# Mutating a nanobody against a Myb-like domain-containing protein

The target was a Myb-like domain-containing protein from Paxillus rubicundulus Ve08.2h10.

Target sequence: MSPSQAPTSAPVSWSLADVNVLIDEVIAQQAKAGDGLNFRPSVWTSISACPGLSKPVKGGPKTGKSCREKWKRVR

Starting nanobody, numbered sequentially rather than by an antibody scheme: QVQLQESGGGLVQAGDSLRLSCTTSGSISNIIVVGWFRQAPGEEREFGASIRSDGSTRYADSVKGRFTISRDNAKNTVYLQMNSLKAEDTAVYYCAALRREGPDSDIYIPYWGQGTQVTVSS

Predicted complex (target, then binder):
Amino acid sequence: MSPSQAPTSAPVSWSLADVNVLIDEVIAQQAKAGDGLNFRPSVWTSISACPGLSKPVKGGPKTGKSCREKWKRVR
Amino acid sequence: QVQLQESGGGLVQAGDSLRLSCTTSGSISNIIVVGWFRQAPGEEREFGASIRSDGSTRYADSVKGRFTISRDNAKNTVYLQMNSLKAEDTAVYYCAALRREGPDSDIYIPYWGQGTQVTVSS
């Protein structure tokens, strides 16, 4: 499949409710690690498995990578 | 930089109510969320409830309908009203906050209080 110039990663959809779950789960994971918020990839994978995150209507499921990337853009 | 001070914990009987308070001080601009987490003996610290800077709230399923989180901006205080307490609510309750370092920063800084014990006897 040829890459397109449209970002294919745009298919991961983030509602306001999803962002709020992400924020709370990041705080919970920081409590377990005891350090800052620079998590290993396996922690991001655990965050992506949180049952409070919505299933995709279209596009891909949330992954550790998409959670880490969304975290960088949280306002 | 940011200090969180919890208060309101104690020993109560099942069915009782308690109100926890978390007062924030210091460099409190750009706090995006304040929340309550709890840790029972031998368990991991778990999410309880949170309130965002926009006023939206979230609750763990185990506390929905019994706990209410609220905020008094004039006092820089977030409250957790805990009603219909059960023995399984026994835990140390921690206030947590997440602050963005600056308005355009990608750096977030977590802050934790020292915790307040809530013990619910049967």
């Amino acid at each position: 499949m040829s890459p397109s110039q449209a970002p294919t990663s745009a298919p991961v959809s983030w509602s306001l409710a999803d962002v709020n779950v992400l924020i709370d789960e990041v705080i919970a994971q920081q409590a377990k690690a005891g350090d800052g918020l620079n998590f290993r990839p396996s922690v991001w994978t655990s965050i992506s498995a949180c049952p409070g995150l919505s299933k995709p209507v279209k596009g891909g499921p949330k992954t550790g990578k998409s959670c880490r990337e969304k975290w960088k853009r949280v306002r | 930089q940011v200090q969180l001070q919890e208060s309101g914990g104690g020993l109560v009987q099942a069915g009782d109510s308690l109100r926890l308070s978390c007062t924030t001080s210091g460099s409190i601009s750009n706090i995006i969320v304040v929340g309550w987490f709890r840790q029972a003996p031998g368990e991991e610290r778990e999410f309880g409830a949170s309130i965002r800077s926009d006023g939206s709230t979230r609750y763990a399923d185990s506390v929905k309908g019994r706990f209410t989180i609220s905020r008094d901006n004039a006092k820089n205080t977030v409250y957790l009203q805990m009603n219909s307490l059960k023995a399984e609510d026994t835990a140390v309750y921690y206030c947590a906050a997440l602050r963005r370092e600056g308005p355009d920063s990608d750096i977030y800084i977590p802050y934790w209080g020292q915790g307040t014990q809530v013990t619910v006897s049967s």

All structures and binding changes came from computed predictions of each variant's interface, not from measurements.

## D106->P

The first mutation replaced D106 in the binder's CDR3 loop, whose contacts were unknown because the starting design could not be placed reliably on the target. Predicted binding improved, and this variant became the template, the best design so far and the basis for further mutations. P106 only grazed target R75, so proline may have helped by stiffening the loop.

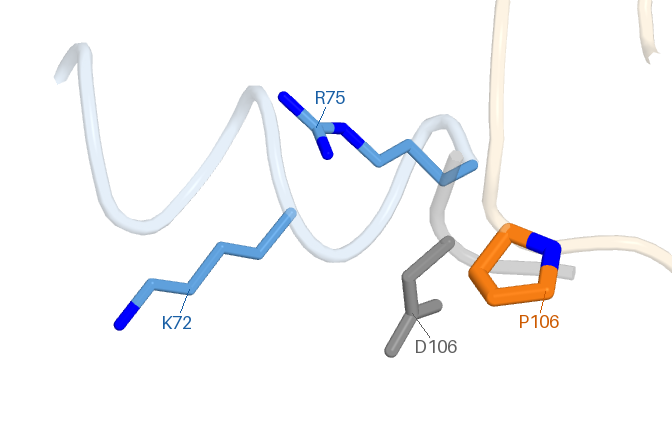
D106->P is shown with target K72 and R75, with the old side chain gray, the new one orange and target residues blue. Each close-up shows one of several predicted models, with close polar atoms joined by dashes; a bond that most other predictions lack is treated as absent in the text.

## S50->E and R58->F

In CDR2, S50 hydrogen-bonded to target D24, while R58 formed a salt bridge with that aspartate and lay against target V21. Together, S50->E and R58->F made predicted binding much weaker. No reliable complex emerged, plausibly because the pair put a negative charge beside D24 while removing a positive one.

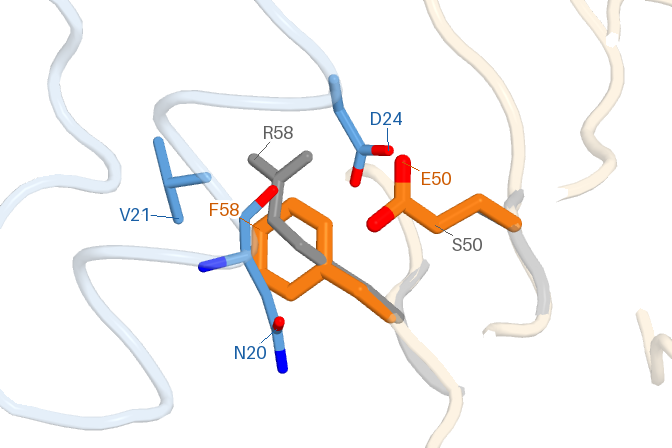
S50->E and R58->F are overlaid on the template's pose, with target N20, V21 and D24.

## R58->N

R58->N alone replaced the arginine that touched target V21 and D24. Predicted binding suffered, and the template kept R58. The binder's placement became uncertain, suggesting that this particular template relied on the arginine's contacts.

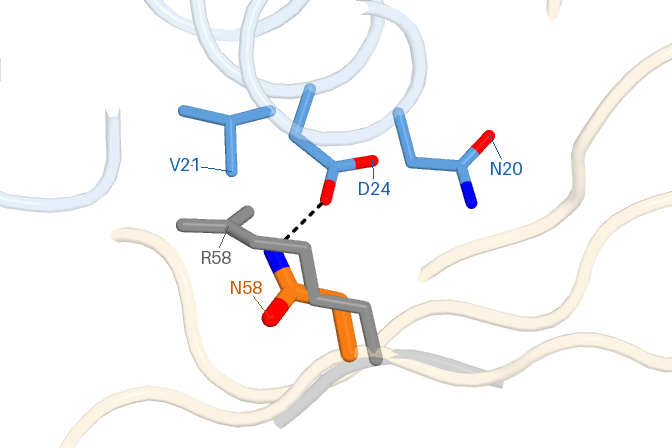
R58->N is shown with target N20, V21 and D24.

## R52->Q

R52->Q removed a CDR2 arginine that hydrogen-bonded to target N20 and formed a salt bridge with target D24. The result was a sharp deterioration in predicted binding. There was no dependable pose to inspect, but the shorter, neutral glutamine may have been unable to engage both partners.

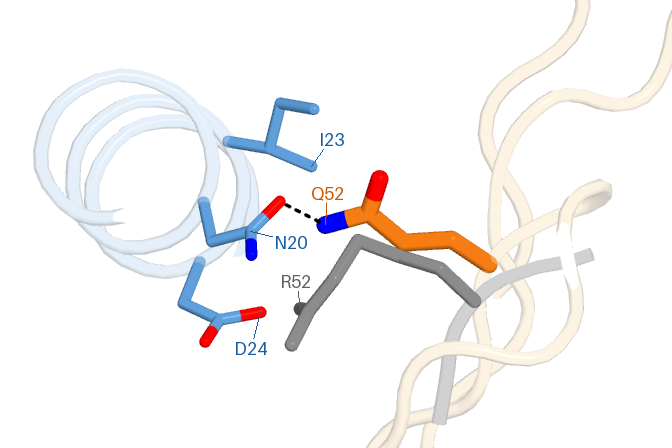
R52->Q is shown with target N20, I23 and D24.

## P106->D, I107->Y and P110->A

In CDR3, P106 grazed target R75, I107 had no consistent partner, and P110 rested on target Q30 and L37. Combining P106->D, I107->Y and P110->A made modelled binding far weaker. The complex was no longer well defined. Losing two prolines may have loosened the loop, although no single mutation could be blamed.

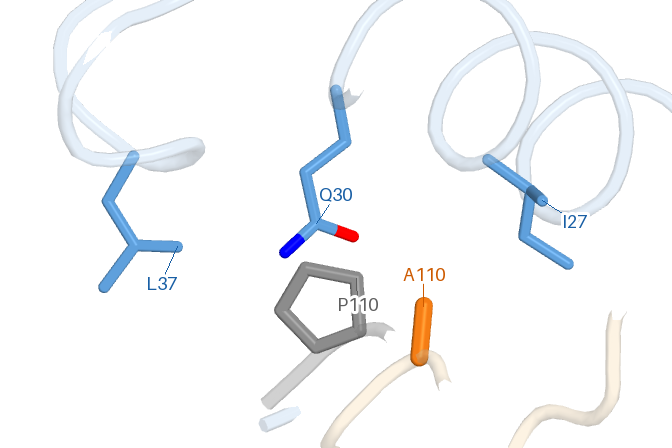
P110->A is shown with target I27, Q30 and L37.

## R52->H and S105->Y

This variant paired R52->H, at the arginine bridging target N20 and D24, with S105->Y, at a CDR3 serine that brushed target R75. Predicted binding improved greatly, and both mutations entered the template.

H52 hydrogen-bonded to target N20 and D24 and packed against I23, while binder S56 gained a hydrogen bond to N20. Y105 made no lasting contact. Histidine's compact ring, offering both polar groups and a packing surface, seemed the likelier contributor, but neither mutation was tested alone.

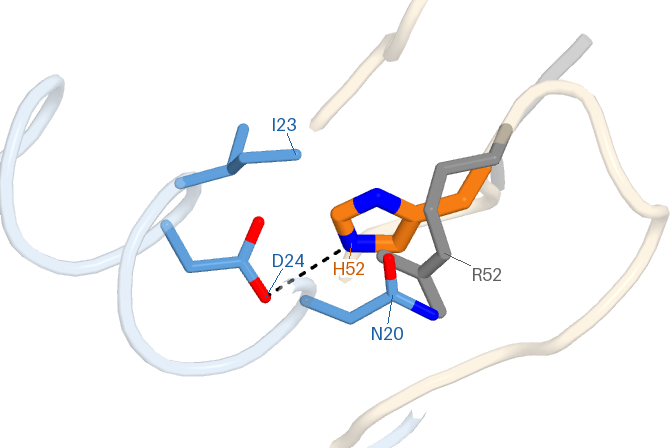
R52->H is shown with target N20, I23 and D24.

## V33->I, D54->Y and P106->D

V33 in CDR1 lay against target I23, while binder D54 and P106 lightly touched target N20 and V74, respectively. With V33->I, D54->Y and P106->D, predicted binding deteriorated severely. No trustworthy pose remained. Undoing the earlier proline substitution was a plausible cause, though either larger side chain could have contributed.

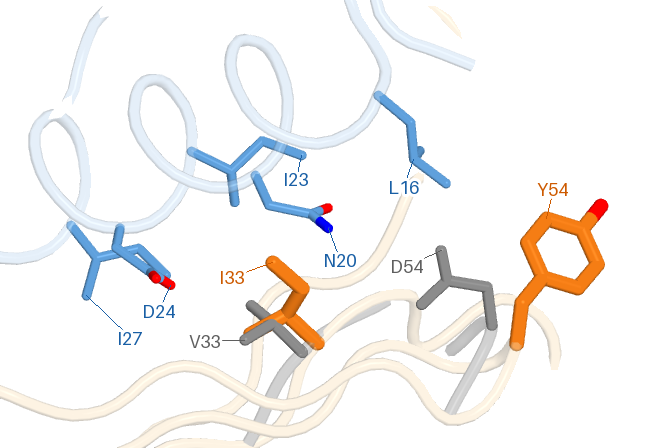
V33->I and D54->Y are shown with target L16, N20, I23, D24 and I27.

## V33->L, R100->D and Y108->W

Binder V33 touched target I23, and R100 lay along target R75. Binder Y108 packed against target W71 and V74 and hydrogen-bonded to the V74 backbone. V33->L, R100->D and Y108->W made predicted binding much weaker.

L33 and P110 gained contact with target I27, but binder H52 lost I23 and L98 lost I27. D100 found no stable partner, despite a charge complementary to R75. W108 touched V74 and R75, giving up W71 and the hydrogen bond. The losses apparently outweighed the new packing.

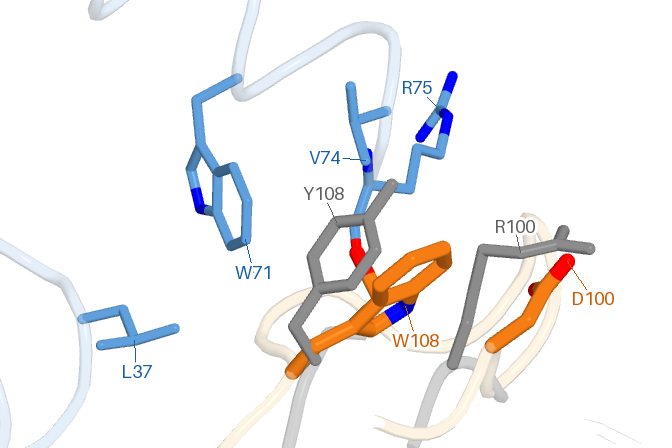
Y108->W and R100->D are shown with target L37, W71, V74 and R75.

## S50->D, L98->I and Y108->H

Binder S50 hydrogen-bonded to target D24, L98 contacted target I27 and W71, and Y108 met target W71 and V74. Under S50->D, L98->I and Y108->H, predicted binding suffered heavily. The binder could not be positioned with confidence. Repulsion from D24 and poorer packing around W71 were both possible explanations.

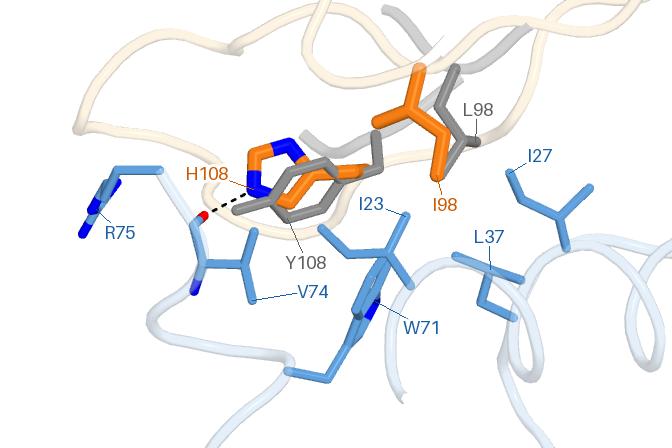
Y108->H and L98->I are shown with target residues including I27, W71 and V74.

## Y108->F

Y108->F removed just the hydroxyl from the tyrosine that contacted target W71 and V74 and hydrogen-bonded to the latter's backbone. Predicted binding improved, and F108 joined the template. Phenylalanine kept both packing contacts without the hydrogen bond. Burying a hydroxyl costs its interactions with water, and in this hydrophobic patch the bond may not have repaid that cost.

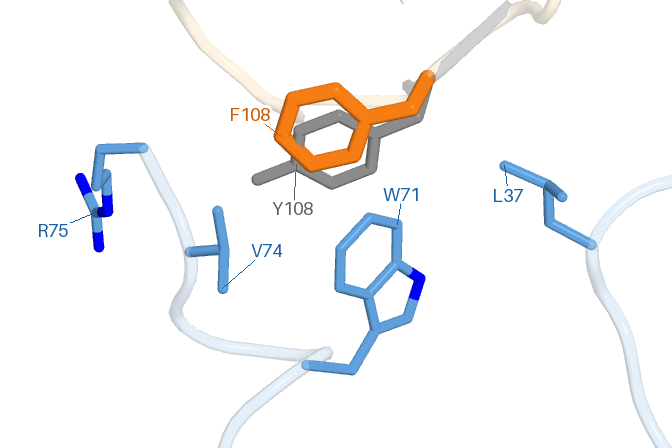
Y108->F is shown with target L37, W71, V74 and R75.

## L98->F

L98->F enlarged the CDR3 residue lying against target I27 and W71. It made computed binding far weaker. F98 kept both partners and added target L37, and binder R100 and P110 also gained contacts. However, binder I32 lost its packing against target I23, as did R58 against D24. The ring may have shifted the binder, although the contacts did not clearly explain so large a decline.

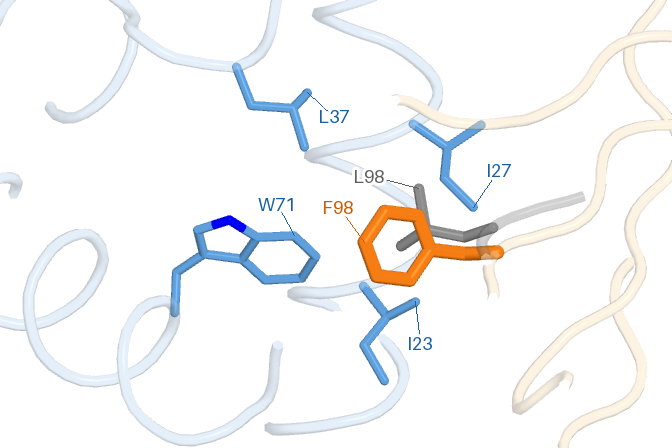
L98->F is shown with target I23, I27, L37 and W71.

## R58->N in the template carrying H52

R58->N recurred with the arginine now touching target N20 and V21 and still salt-bridged to D24. Predicted binding was essentially unaffected, and the template stayed unchanged. N58 formed a hydrogen bond to D24. The bonds now made by binder H52 and S56 may have made the arginine more dispensable than before.

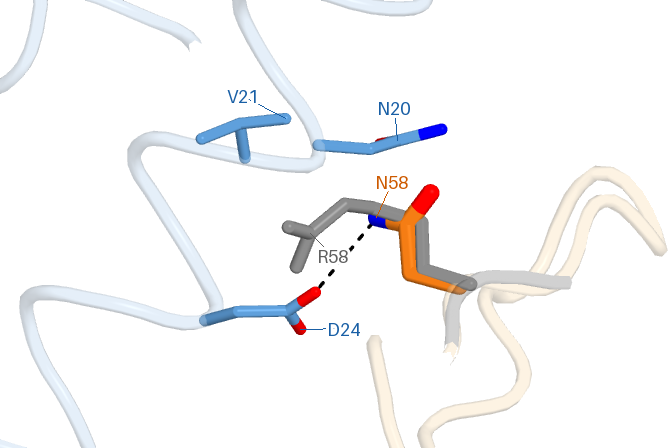
R58->N is shown beside target N20, V21 and D24.

## S29->F, H52->R and F108->Y

Binder S29 had no regular partner, H52 engaged target N20, I23 and D24, and F108 met target W71 and V74. For S29->F, H52->R and F108->Y, the prediction was a steep deterioration in binding.

F29 stayed unengaged, and Y108 regained its backbone bond. R52 kept only N20, while binder I32 and S56 lost their contacts with target I23 and N20. The two reversions probably undid earlier gains.

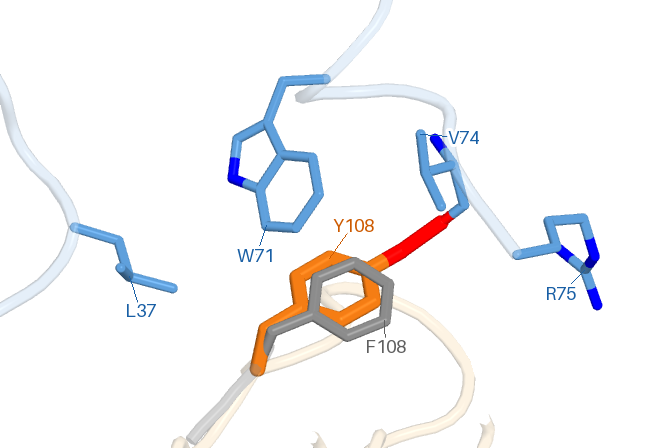
F108->Y is shown with target L37, W71, V74 and R75.

## S56->R

S56->R replaced the small CDR2 residue that hydrogen-bonded to target N20. It made predicted binding much weaker. No convincing pose was found, perhaps because arginine was too bulky for the close approach to N20.

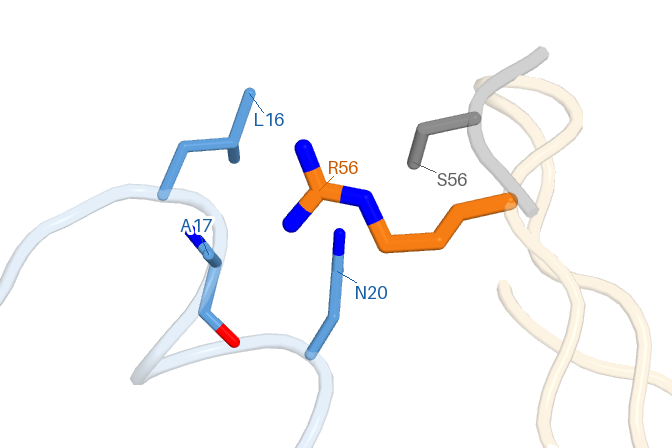
S56->R is shown with target L16, A17 and N20.

## P110->K

P110->K exchanged the proline resting on target Q30 for a flexible, charged residue. Modelled binding suffered badly. K110 still touched Q30, but in the binder's framework W112 lost its hydrogen bond to Q30 and E44 lost its packing against target K32. Proline may have held a backbone shape that supported those contacts.

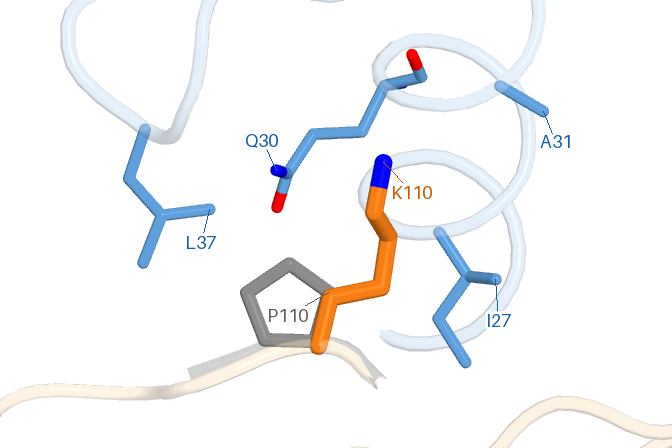
P110->K is shown with target I27, Q30, A31 and L37.

## V33->F, S56->G and R58->N

Binder V33 touched target I23, S56 hydrogen-bonded to target N20, and R58 spanned target N20, V21 and D24. With V33->F, S56->G and R58->N, predicted binding improved, and all three were carried forward.

F33 reached across target I23, D24 and I27, G56 only skimmed N20, and N58 hydrogen-bonded to D24. Binder D54 and R100 gained hydrogen bonds to target N20 and the V74 backbone, respectively. Binder I32 lost target I23, and E44 lost a salt bridge to target K32. Because R58->N alone had been neutral in this template, the gain probably required the broader ring at 33, the glycine at 56, or both.

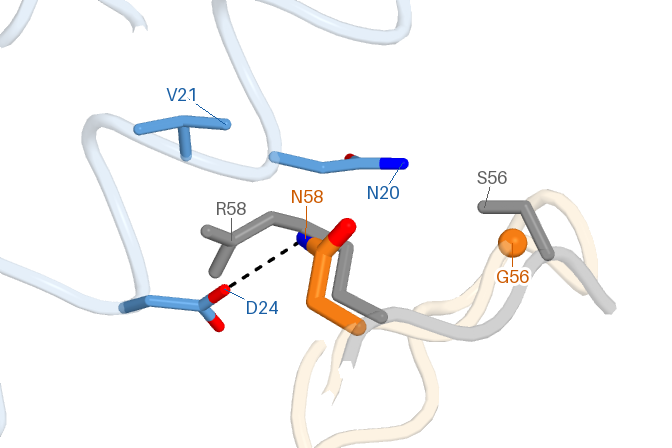
R58->N and S56->G are shown with target N20, V21 and D24.

## Y105->I

Y105->I changed a CDR3 residue with no persistent target contact. It made predicted binding no different to speak of, and the template retained Y105. Isoleucine found no partner either, suggesting that the aromatic ring was unnecessary here.

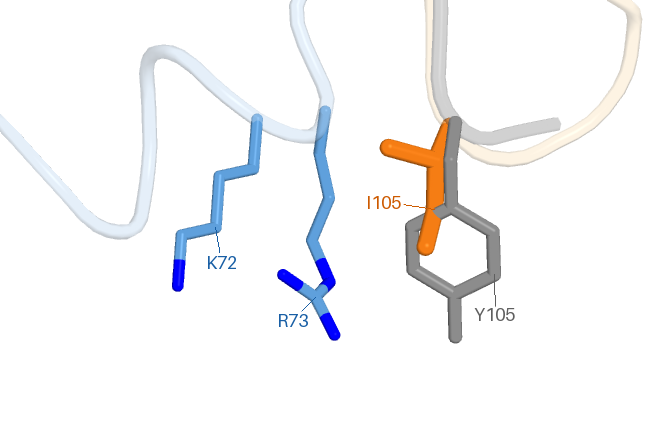
Y105->I is shown with target K72 and R73.

## F33->V and P110->Q

Binder F33 covered target I23, D24 and I27, while P110 touched target Q30 and L37. With F33->V and P110->Q, predicted binding suffered greatly. V33 reached only I23. Q110 contacted I27 and Q30 and bonded to the I27 backbone, but lost L37. Although binder I32 regained I23, E44 lost its packing against target K32, and binder R100 and W112 lost hydrogen bonds. Reduced packing and a looser CDR3 may both have contributed.

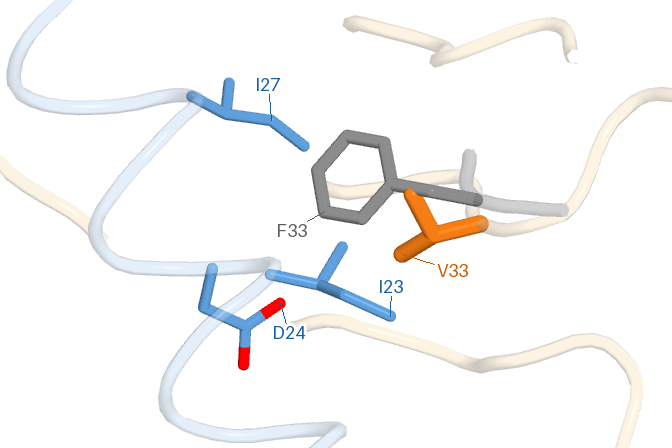
F33->V is shown with target I23, D24 and I27.

## The final design and what the target favored

The best design carried V33->F, R52->H, S56->G, R58->N, S105->Y, D106->P and Y108->F. It had a confidently modelled interface and far better predicted binding than the starting nanobody.

Final sequence: QVQLQESGGGLVQAGDSLRLSCTTSGSISNIIFVGWFRQAPGEEREFGASIHSDGGTNYADSVKGRFTISRDNAKNTVYLQMNSLKAEDTAVYYCAALRREGPDYPIFIPYWGQGTQVTVSS

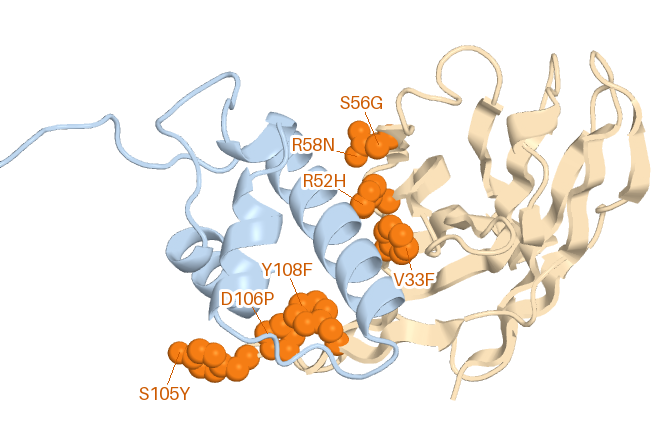
The whole final complex is shown with the target pale blue, the binder pale orange and side chains that differ from the start as orange spheres.

Around target N20 and D24, the predictions favored compact hydrogen-bonding side chains. Binder S50, H52 and N58 all bonded to D24, while D54 bonded to N20. Position 58 accepted arginine or asparagine in the later template, whereas position 56 suited a small residue.

Along the hydrophobic surface formed by target I23, I27, W71 and V74, they favored nonpolar side chains of matching size: F33, L98 and F108. Framework F37, F47 and W112 added packing against the target helix, and R100 bonded to the V74 backbone. Prolines were preferred at 106 and 110, probably for loop shape, while 105 tolerated tyrosine or isoleucine.

The predictions argued directly against glutamine at 52, arginine at 56, phenylalanine at 98 and lysine at 110. Acidic residues at 50 or 100 and tryptophan or histidine at 108 also appeared unfavorable, although these were tried only alongside other mutations.